Biochemist: The target is a chalcone isomerase domain-containing protein from Pseudoalteromonas: MYKRQGNYSAGTHPIKFKLTYLRDFEAKEIVKATNEQWEHLGKKGLADKYDSKLLSIWPDIKKGDSLTLITNEQGMSTFYHNDEKIGEINEPQFSSDFLAIWLDKKTSEPKLRKQLLGN

The starting antibody Fv, numbered sequentially along each chain, is: VH: EVQLVESGGGLVKPGGSLRLSCAASGFTLSKFIMNWVRQAPGKGLEWVGRIVPDTSGDPTDYAAPVKGRFTISRDDSKNTLYLQMNSLKSEDTAVYYCTTEAERTRLYDNEGYWGQGTLVTVSS VL: QSVLTQPPSVSGAPGQRVTISCTGSSSLLDSSGPVYWYQQLPGTAPKLIIYGNNKRPSGVPDRFSASKSGPSASLAITGLQAEDEADYYCQSLDLSGVPAWVFGTGTKVTVL

Backbone model:
Amino acid sequence: MYKRQGNYSAGTHPIKFKLTYLRDFEAKEIVKATNEQWEHLGKKGLADKYDSKLLSIWPDIKKGDSLTLITNEQGMSTFYHNDEKIGEINEPQFSSDFLAIWLDKKTSEPKLRKQLLGN
Amino acid sequence: EVQLVESGGGLVKPGGSLRLSCAASGFTLSKFIMNWVRQAPGKGLEWVGRIVPDTSGDPTDYAAPVKGRFTISRDDSKNTLYLQMNSLKSEDTAVYYCTTEAERTRLYDNEGYWGQGTLVTVSS
Amino acid sequence: QSVLTQPPSVSGAPGQRVTISCTGSSSLLDSSGPVYWYQQLPGTAPKLIIYGNNKRPSGVPDRFSASKSGPSASLAITGLQAEDEADYYCQSLDLSGVPAWVFGTGTKVTVL
Repeated sequence: MYKRQGNYSAGTHPIKFKLTYLRDFEAKEIVKATNEQWEHLGKKGLADKYDSKLLSIWPDIKKGDSLTLITNEQGMSTFYHNDEKIGEINEPQFSSDFLAIWLDKKTSEPKLRKQLLGN
Repeated sequence: EVQLVESGGGLVKPGGSLRLSCAASGFTLSKFIMNWVRQAPGKGLEWVGRIVPDTSGDPTDYAAPVKGRFTISRDDSKNTLYLQMNSLKSEDTAVYYCTTEAERTRLYDNEGYWGQGTLVTVSS
Repeated sequence: QSVLTQPPSVSGAPGQRVTISCTGSSSLLDSSGPVYWYQQLPGTAPKLIIYGNNKRPSGVPDRFSASKSGPSASLAITGLQAEDEADYYCQSLDLSGVPAWVFGTGTKVTVL
């Protein structure tokens, strides 16, 4: 559905985390998938906390589009769609919770987790 | 039509204070990250600081040379951005611009707007 | 402190192509967001002419183009015209500390 570019070391900032999508998605599908992955990780209440904000900033995605998260030294998140700024999330815990979808040991994507961690 | 109009510049002695205003029309200021940028005569552009809209308060960030002396605020009822400048120094002499950050969200599109600037001169 | 370095000036005859470089440390341009470019005509406010590394806002002619690669960005003006005589600034976001805009040192374009 997407491919992730670059290597990531947990807990380091600034980070650039890029998702390049392999098919079209509506924004609501991406938010729904994000919430499903947070539920899979046992992270409760994140939908209530972030859904409205994510729906306000995340666009509908066409095949080949990228959604990029860049964080500052404090872990504050800025999103880009194909190099256009689309919004900020000024909650430092967000970047940790979002990246956990791929980097937590309970991830639904264990092969991708190995690749991201340099294994 | 989007417009940003700065005012409140003038001549002030070192150690003095000024408050600059940036009145917006054609959009709601409180929905956008707003920046102040200055330009000393004959020099380049220098970022001063920003205010970020947030339901938990409106966090501000400042460039090192002005931190602790300058304060950015916003009055939503007047759709106006402010820059309070205290303890002014000769190196603060510049044209001051308010500007938005270019941004496209699902709900709106902002191509980055600039005011025409207001001159602050700090001189004995 | 982060710095984006530009040549102080470039010049060209009408109809020619000029390019303006913008170079930062790899940690600035590689780890920062996209690069923006501004045109400042004499006595006026800056105007955004490039965002997202290479995209033009409405009303900016396609003779303005830009690219970013590694620690470097470049603005090109083709078909140079007298009204292009202005100062040009690149800009990026510095993420090494408190979020800050970093402007380039500026380039004066002279039309001969």

Structural biologist: Every structure and binding effect here is computed, not measured.

Biochemist: Would light G52V + G97W leave binding unaffected?

Structural biologist: No, predicted binding drops. Light G52 in CDR-L2 grazes target D83, and light G97 in CDR-L3 grazes target N72, E73 and Q74. The variant has no reliable pose, perhaps because these loops need glycine's small size or flexibility.

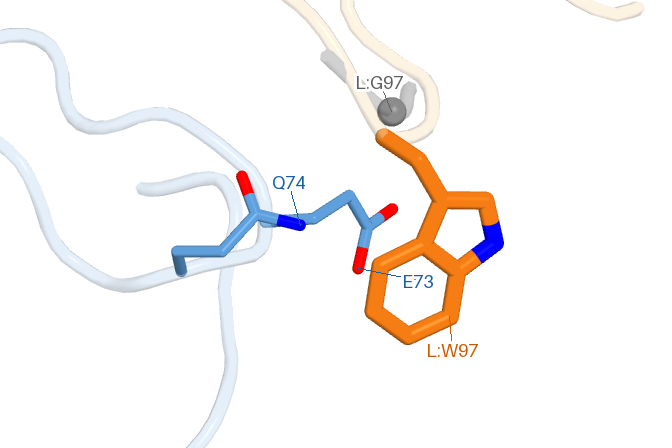
Light G97W overlaid on the earlier pose near target E73 and Q74, with the old side chain gray, the new orange and target residues blue. Here and below, any dashes link polar atoms that lie close in one sampled model; a bond that most other predictions lack is treated as absent in the text.

Biochemist: Does heavy R104S + light L93F hurt or help?

Structural biologist: It is predicted to hurt. Heavy R104 in CDR-H3 forms a salt bridge with target E84 and a backbone hydrogen bond with target K85, while light L93 in CDR-L3 brushes target Y80. The new contacts are uncertain, but serine cannot keep that charge pair.

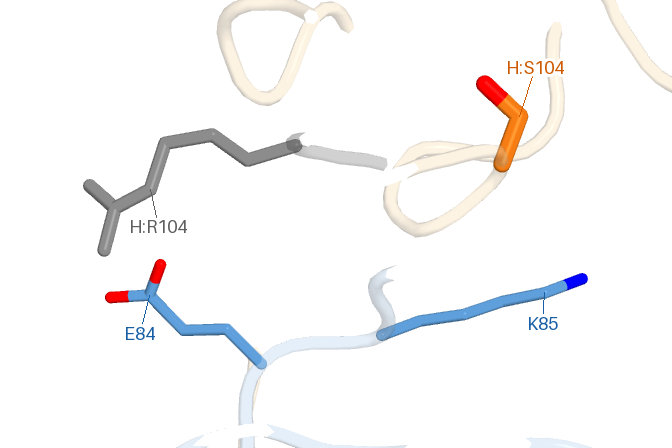
Heavy R104S overlaid on the earlier pose, beside target E84 and K85.

Biochemist: What is your verdict on light K55N + L93W?

Structural biologist: Unfavourable: modelled binding falls, with no dependable placement. Light K55 in CDR-L2 hydrogen-bonds to the target N82 backbone and rests against target E84. Shorter, neutral asparagine may suit that acidic patch less, and tryptophan may crowd target Y80.

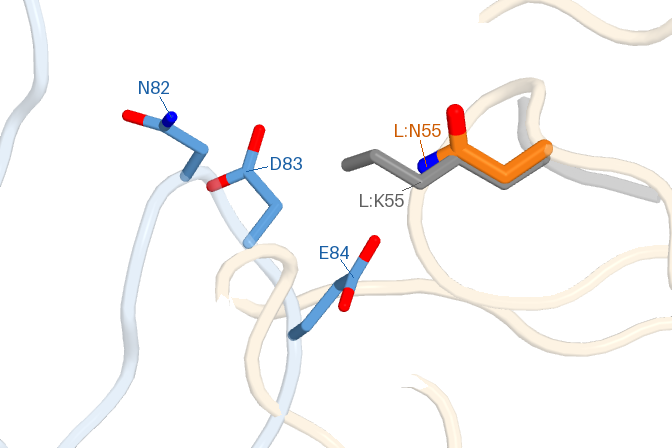
Light K55N overlaid on the earlier pose, near target N82, D83 and E84.

Biochemist: What happens with heavy E103D + light V98H?

Structural biologist: Predicted binding stays about level, in a different pose. Heavy E103 in CDR-H3 lies against target K85, and light V98 in CDR-L3 skims target Q74. Neither replacement holds a contact, suggesting these are dispensable. The starting sequence remains the working design.

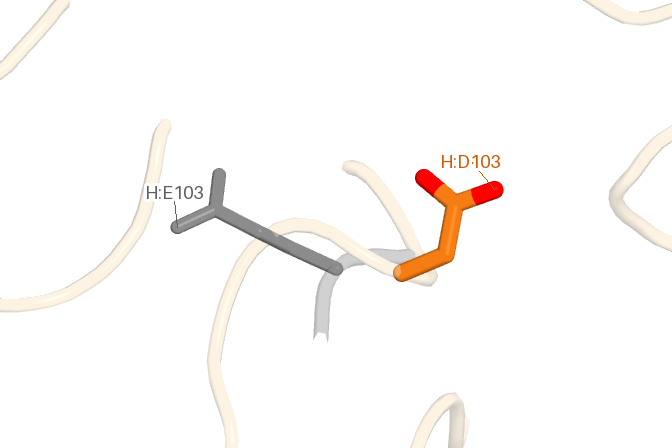
Heavy E103D, with the old binder overlaid on the new pose.

Biochemist: Is binding unchanged by heavy R104S + R106K?

Structural biologist: No, it is expected to drop. These CDR-H3 arginines pair with target E84 and D60, respectively. Lysine keeps a positive charge but serine does not, which may explain why no clear pose emerges.

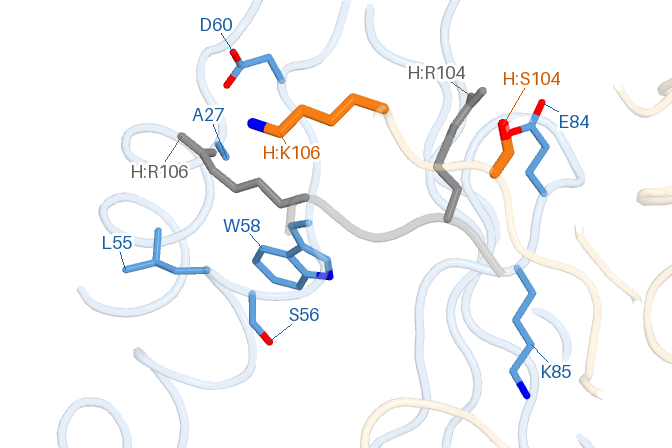
Heavy R104S + R106K overlaid on the earlier pose, with target residues including D60, E84 and K85.

Biochemist: Does heavy V52I + light P34R help or hurt?

Structural biologist: It hurts predicted binding and leaves the pose unresolved. Heavy V52 in CDR-H2 just reaches target E88 and N90. Light P34 in CDR-L1 nestles against target Y80 and D83, where a long arginine may fit less well than the compact ring.

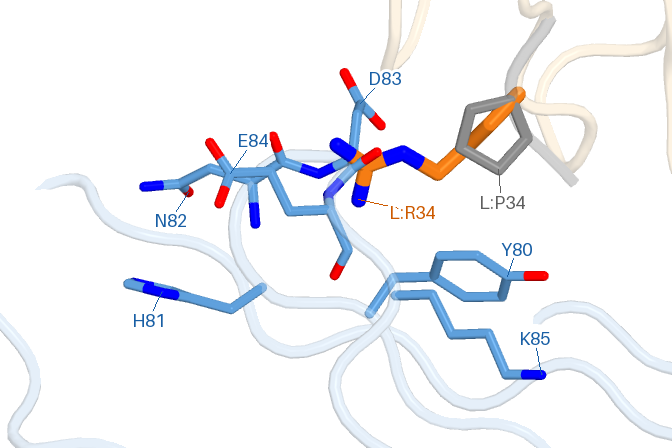
Light P34R overlaid on the earlier pose, beside target Y80 through K85.

Biochemist: How do you judge heavy D58S + E103I?

Structural biologist: Favourably: predicted binding rises, and this becomes the working design. Heavy I103 keeps the contact with target K85 and adds target I86, plausibly because its hydrocarbon suits both lysine's stem and another isoleucine. Heavy position 58 in CDR-H2 has no persistent contact before or after, though it could still contribute. Target N72 also trades packing with light P99 for a hydrogen bond to the light G97 backbone.

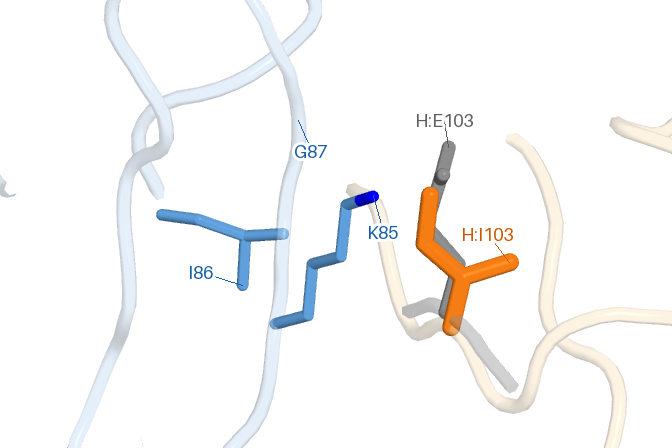
Heavy E103I beside target K85, I86 and G87.

Biochemist: What does light P34V + V98L do?

Structural biologist: Computed binding falls far below the working design's, without a trustworthy pose. Light V98 only brushes target N72, so I suspect the loss of proline against target Y80 and D83, though the substitutions are not separated.

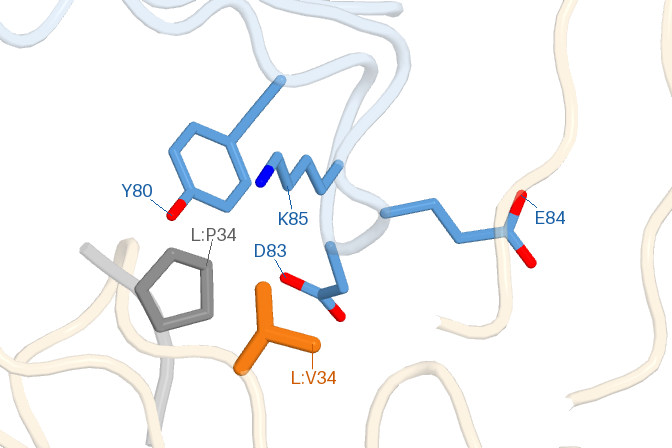
Light P34V near target Y80, D83, E84 and K85.

Biochemist: Would heavy R106I + light P34E leave binding as it is?

Structural biologist: No, predicted binding drops sharply, and the placement is uncertain. Heavy R106 now lies against target W58 and P59, which isoleucine may not reach. Light E34 would put a negative charge beside target D83, inviting repulsion.

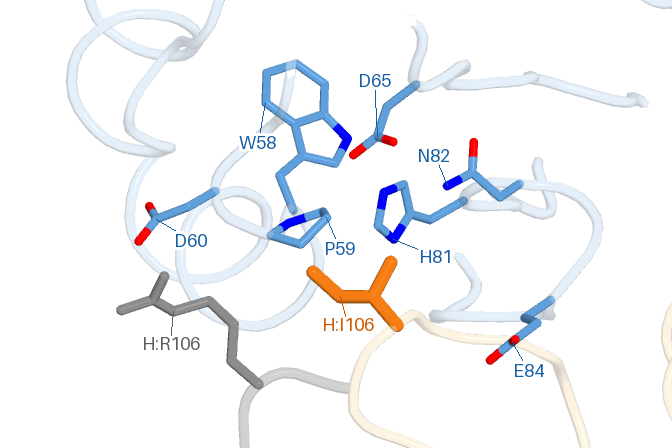
Heavy R106I overlaid on the earlier pose, with target residues including W58, P59 and D60.

Biochemist: Say whether heavy V52P + A102P hurts or helps.

Structural biologist: It helps greatly in the prediction, and both substitutions join the working design. Their own contacts do not explain it: heavy position 52 has no stable contact either way, and heavy position 102 still only grazes target K85. Elsewhere, heavy S58 now meets target N90, and heavy R104 gains packing and a hydrogen bond with target H81. Proline restricts the backbone, so it may hold CDR-H2 or CDR-H3 in a useful shape.

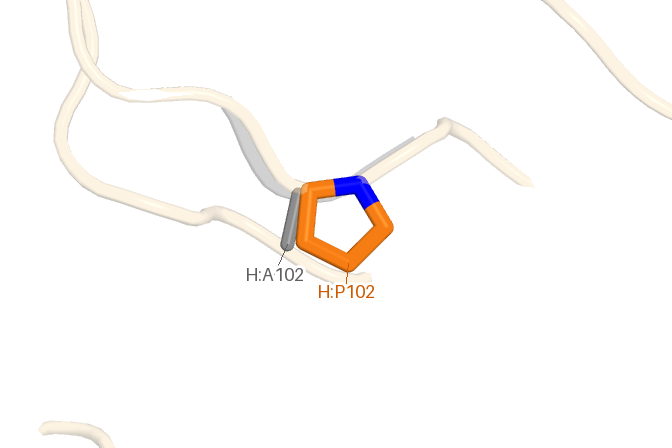
Close-up of heavy A102P.

Biochemist: What verdict would you give heavy I33R + R104N?

Structural biologist: Strongly unfavourable for predicted binding, with no settled pose. Asparagine lacks the charge and reach of heavy R104, which engages target H81, E84, K85 and I86. Heavy I33 in CDR-H1 skims target K85 and E88, where arginine would add bulk amid mixed charges.

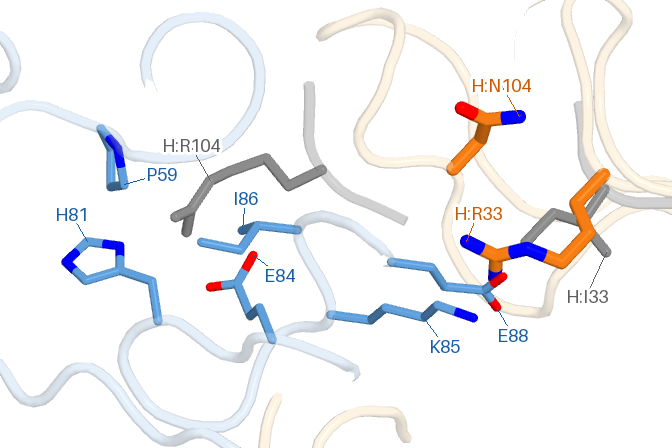
Heavy I33R + R104N overlaid on the earlier pose, with target residues including H81, E84, K85 and E88.

Biochemist: What happens in the heavy I33P + light L93S design?

Structural biologist: Modelled binding goes down steeply. Both positions lose their glancing contacts, heavy 33 with target K85 and E88, light 93 with target Y80. Target E84 loses its hydrogen bond from heavy N110 and salt bridge with light K55, and heavy R104 leaves target I86. New contacts with target K53, E73 and Y80 apparently cannot compensate.

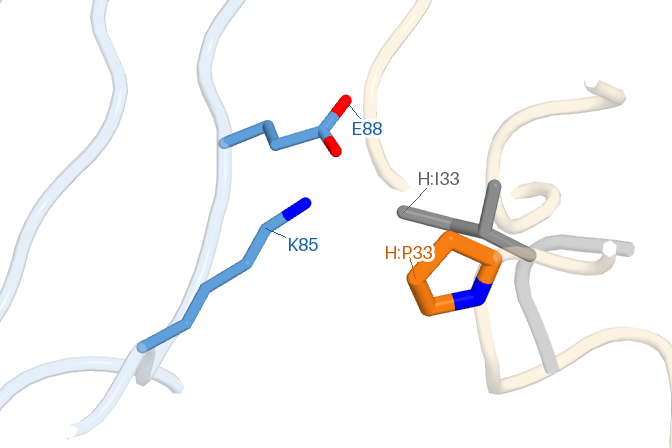
Heavy I33P near target K85 and E88.

Biochemist: Is binding unaffected by heavy I103D + light S32W?

Structural biologist: No, a large drop is predicted, and the new contacts are unclear. Aspartate removes the hydrophobic surface facing target K85 and I86. Light S32 in CDR-L1 just reaches target K16 and I70, where tryptophan may be too bulky.

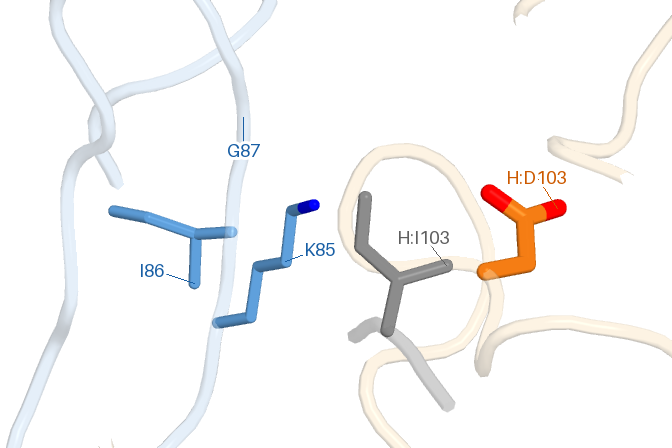
Heavy I103D overlaid on the earlier pose, beside target K85, I86 and G87.

Biochemist: Does light P34Q + L93F help or hurt?

Structural biologist: It hurts predicted binding badly, leaving no reliable pose. Both original residues border target Y80, so flexible, polar glutamine and larger phenylalanine may spoil the fit around that ring.

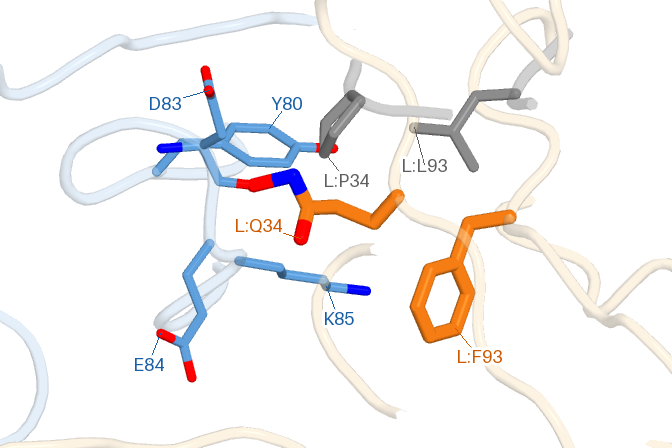
Light P34Q + L93F near target Y80, D83, E84 and K85.

Biochemist: Your verdict on heavy R104G + light L28I?

Structural biologist: Very unfavourable: computed binding plunges, and the pose is undetermined. Light L28 in CDR-L1 has no lasting target contact. The likelier cause is glycine, which removes the side chain serving target H81, E84 and I86 and may loosen CDR-H3.

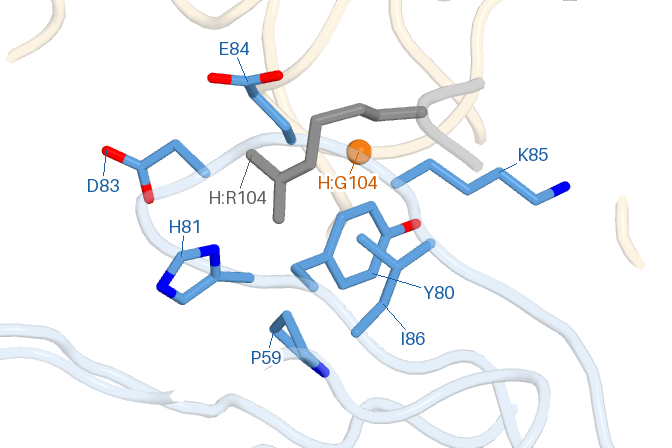
Heavy R104G overlaid on the earlier pose, with target residues including H81, E84, K85 and I86.

Biochemist: What becomes of binding with heavy P102L + light G33R?

Structural biologist: It is predicted to fall a long way. Heavy P102 grazes target K85, light G33 in CDR-L1 grazes target I70 and Y80, and neither replacement keeps a contact. Heavy I103 leaves target K85 and heavy R104 leaves target H81, despite new packing elsewhere on target S56 and K16. That fits proline shaping CDR-H3, though the new arginine may share the blame.

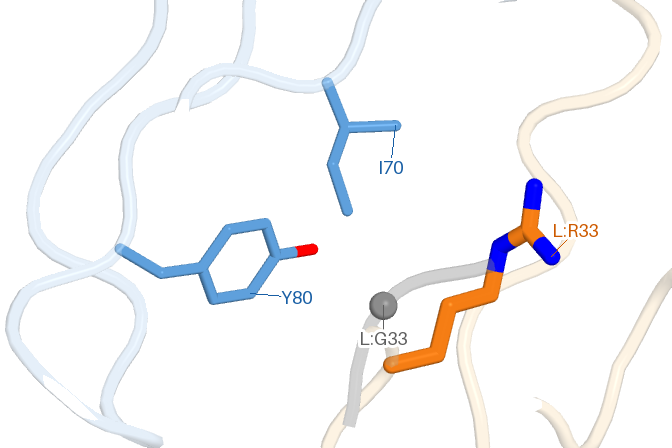
Light G33R near target I70 and Y80.

Biochemist: Which design is best overall?

Structural biologist: The one carrying heavy V52P + D58S + A102P + E103I. It has a confidently modelled interface and is predicted to bind far better than the start: VH: EVQLVESGGGLVKPGGSLRLSCAASGFTLSKFIMNWVRQAPGKGLEWVGRIPPDTSGSPTDYAAPVKGRFTISRDDSKNTLYLQMNSLKSEDTAVYYCTTEPIRTRLYDNEGYWGQGTLVTVSS VL: QSVLTQPPSVSGAPGQRVTISCTGSSSLLDSSGPVYWYQQLPGTAPKLIIYGNNKRPSGVPDRFSASKSGPSASLAITGLQAEDEADYYCQSLDLSGVPAWVFGTGTKVTVL

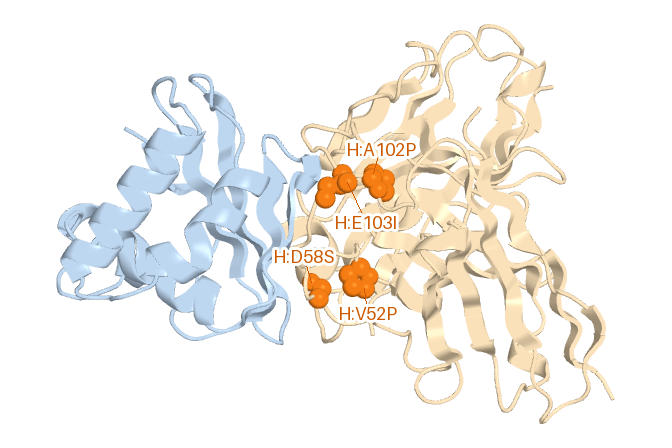
The whole final complex, target pale blue and binder pale orange, with side chains that differ from the start as orange spheres.

Biochemist: What does this target want from a binder?

Structural biologist: The predictions favour a grip on target Y80 through E88, led by CDR-H3. They favour a hydrophobic side chain at heavy 103 against target K85 and I86, arginine at heavy 104 for target H81 and E84, and prolines at heavy 52 and 102, probably for loop shape. Complementary charges surround these: heavy R50 with target E88, heavy E101 with target K85, and light K55 with target E84. Compact light P34 fits target Y80 and D83, while light L95 and G97 hold the region around target N72.

The predictions disfavour shortening heavy R104, replacing light P34, weakening the contacts around target E84, and adding bulky side chains where the light loops skim the target. All these substitutions come in pairs, so each single-position preference remains an inference.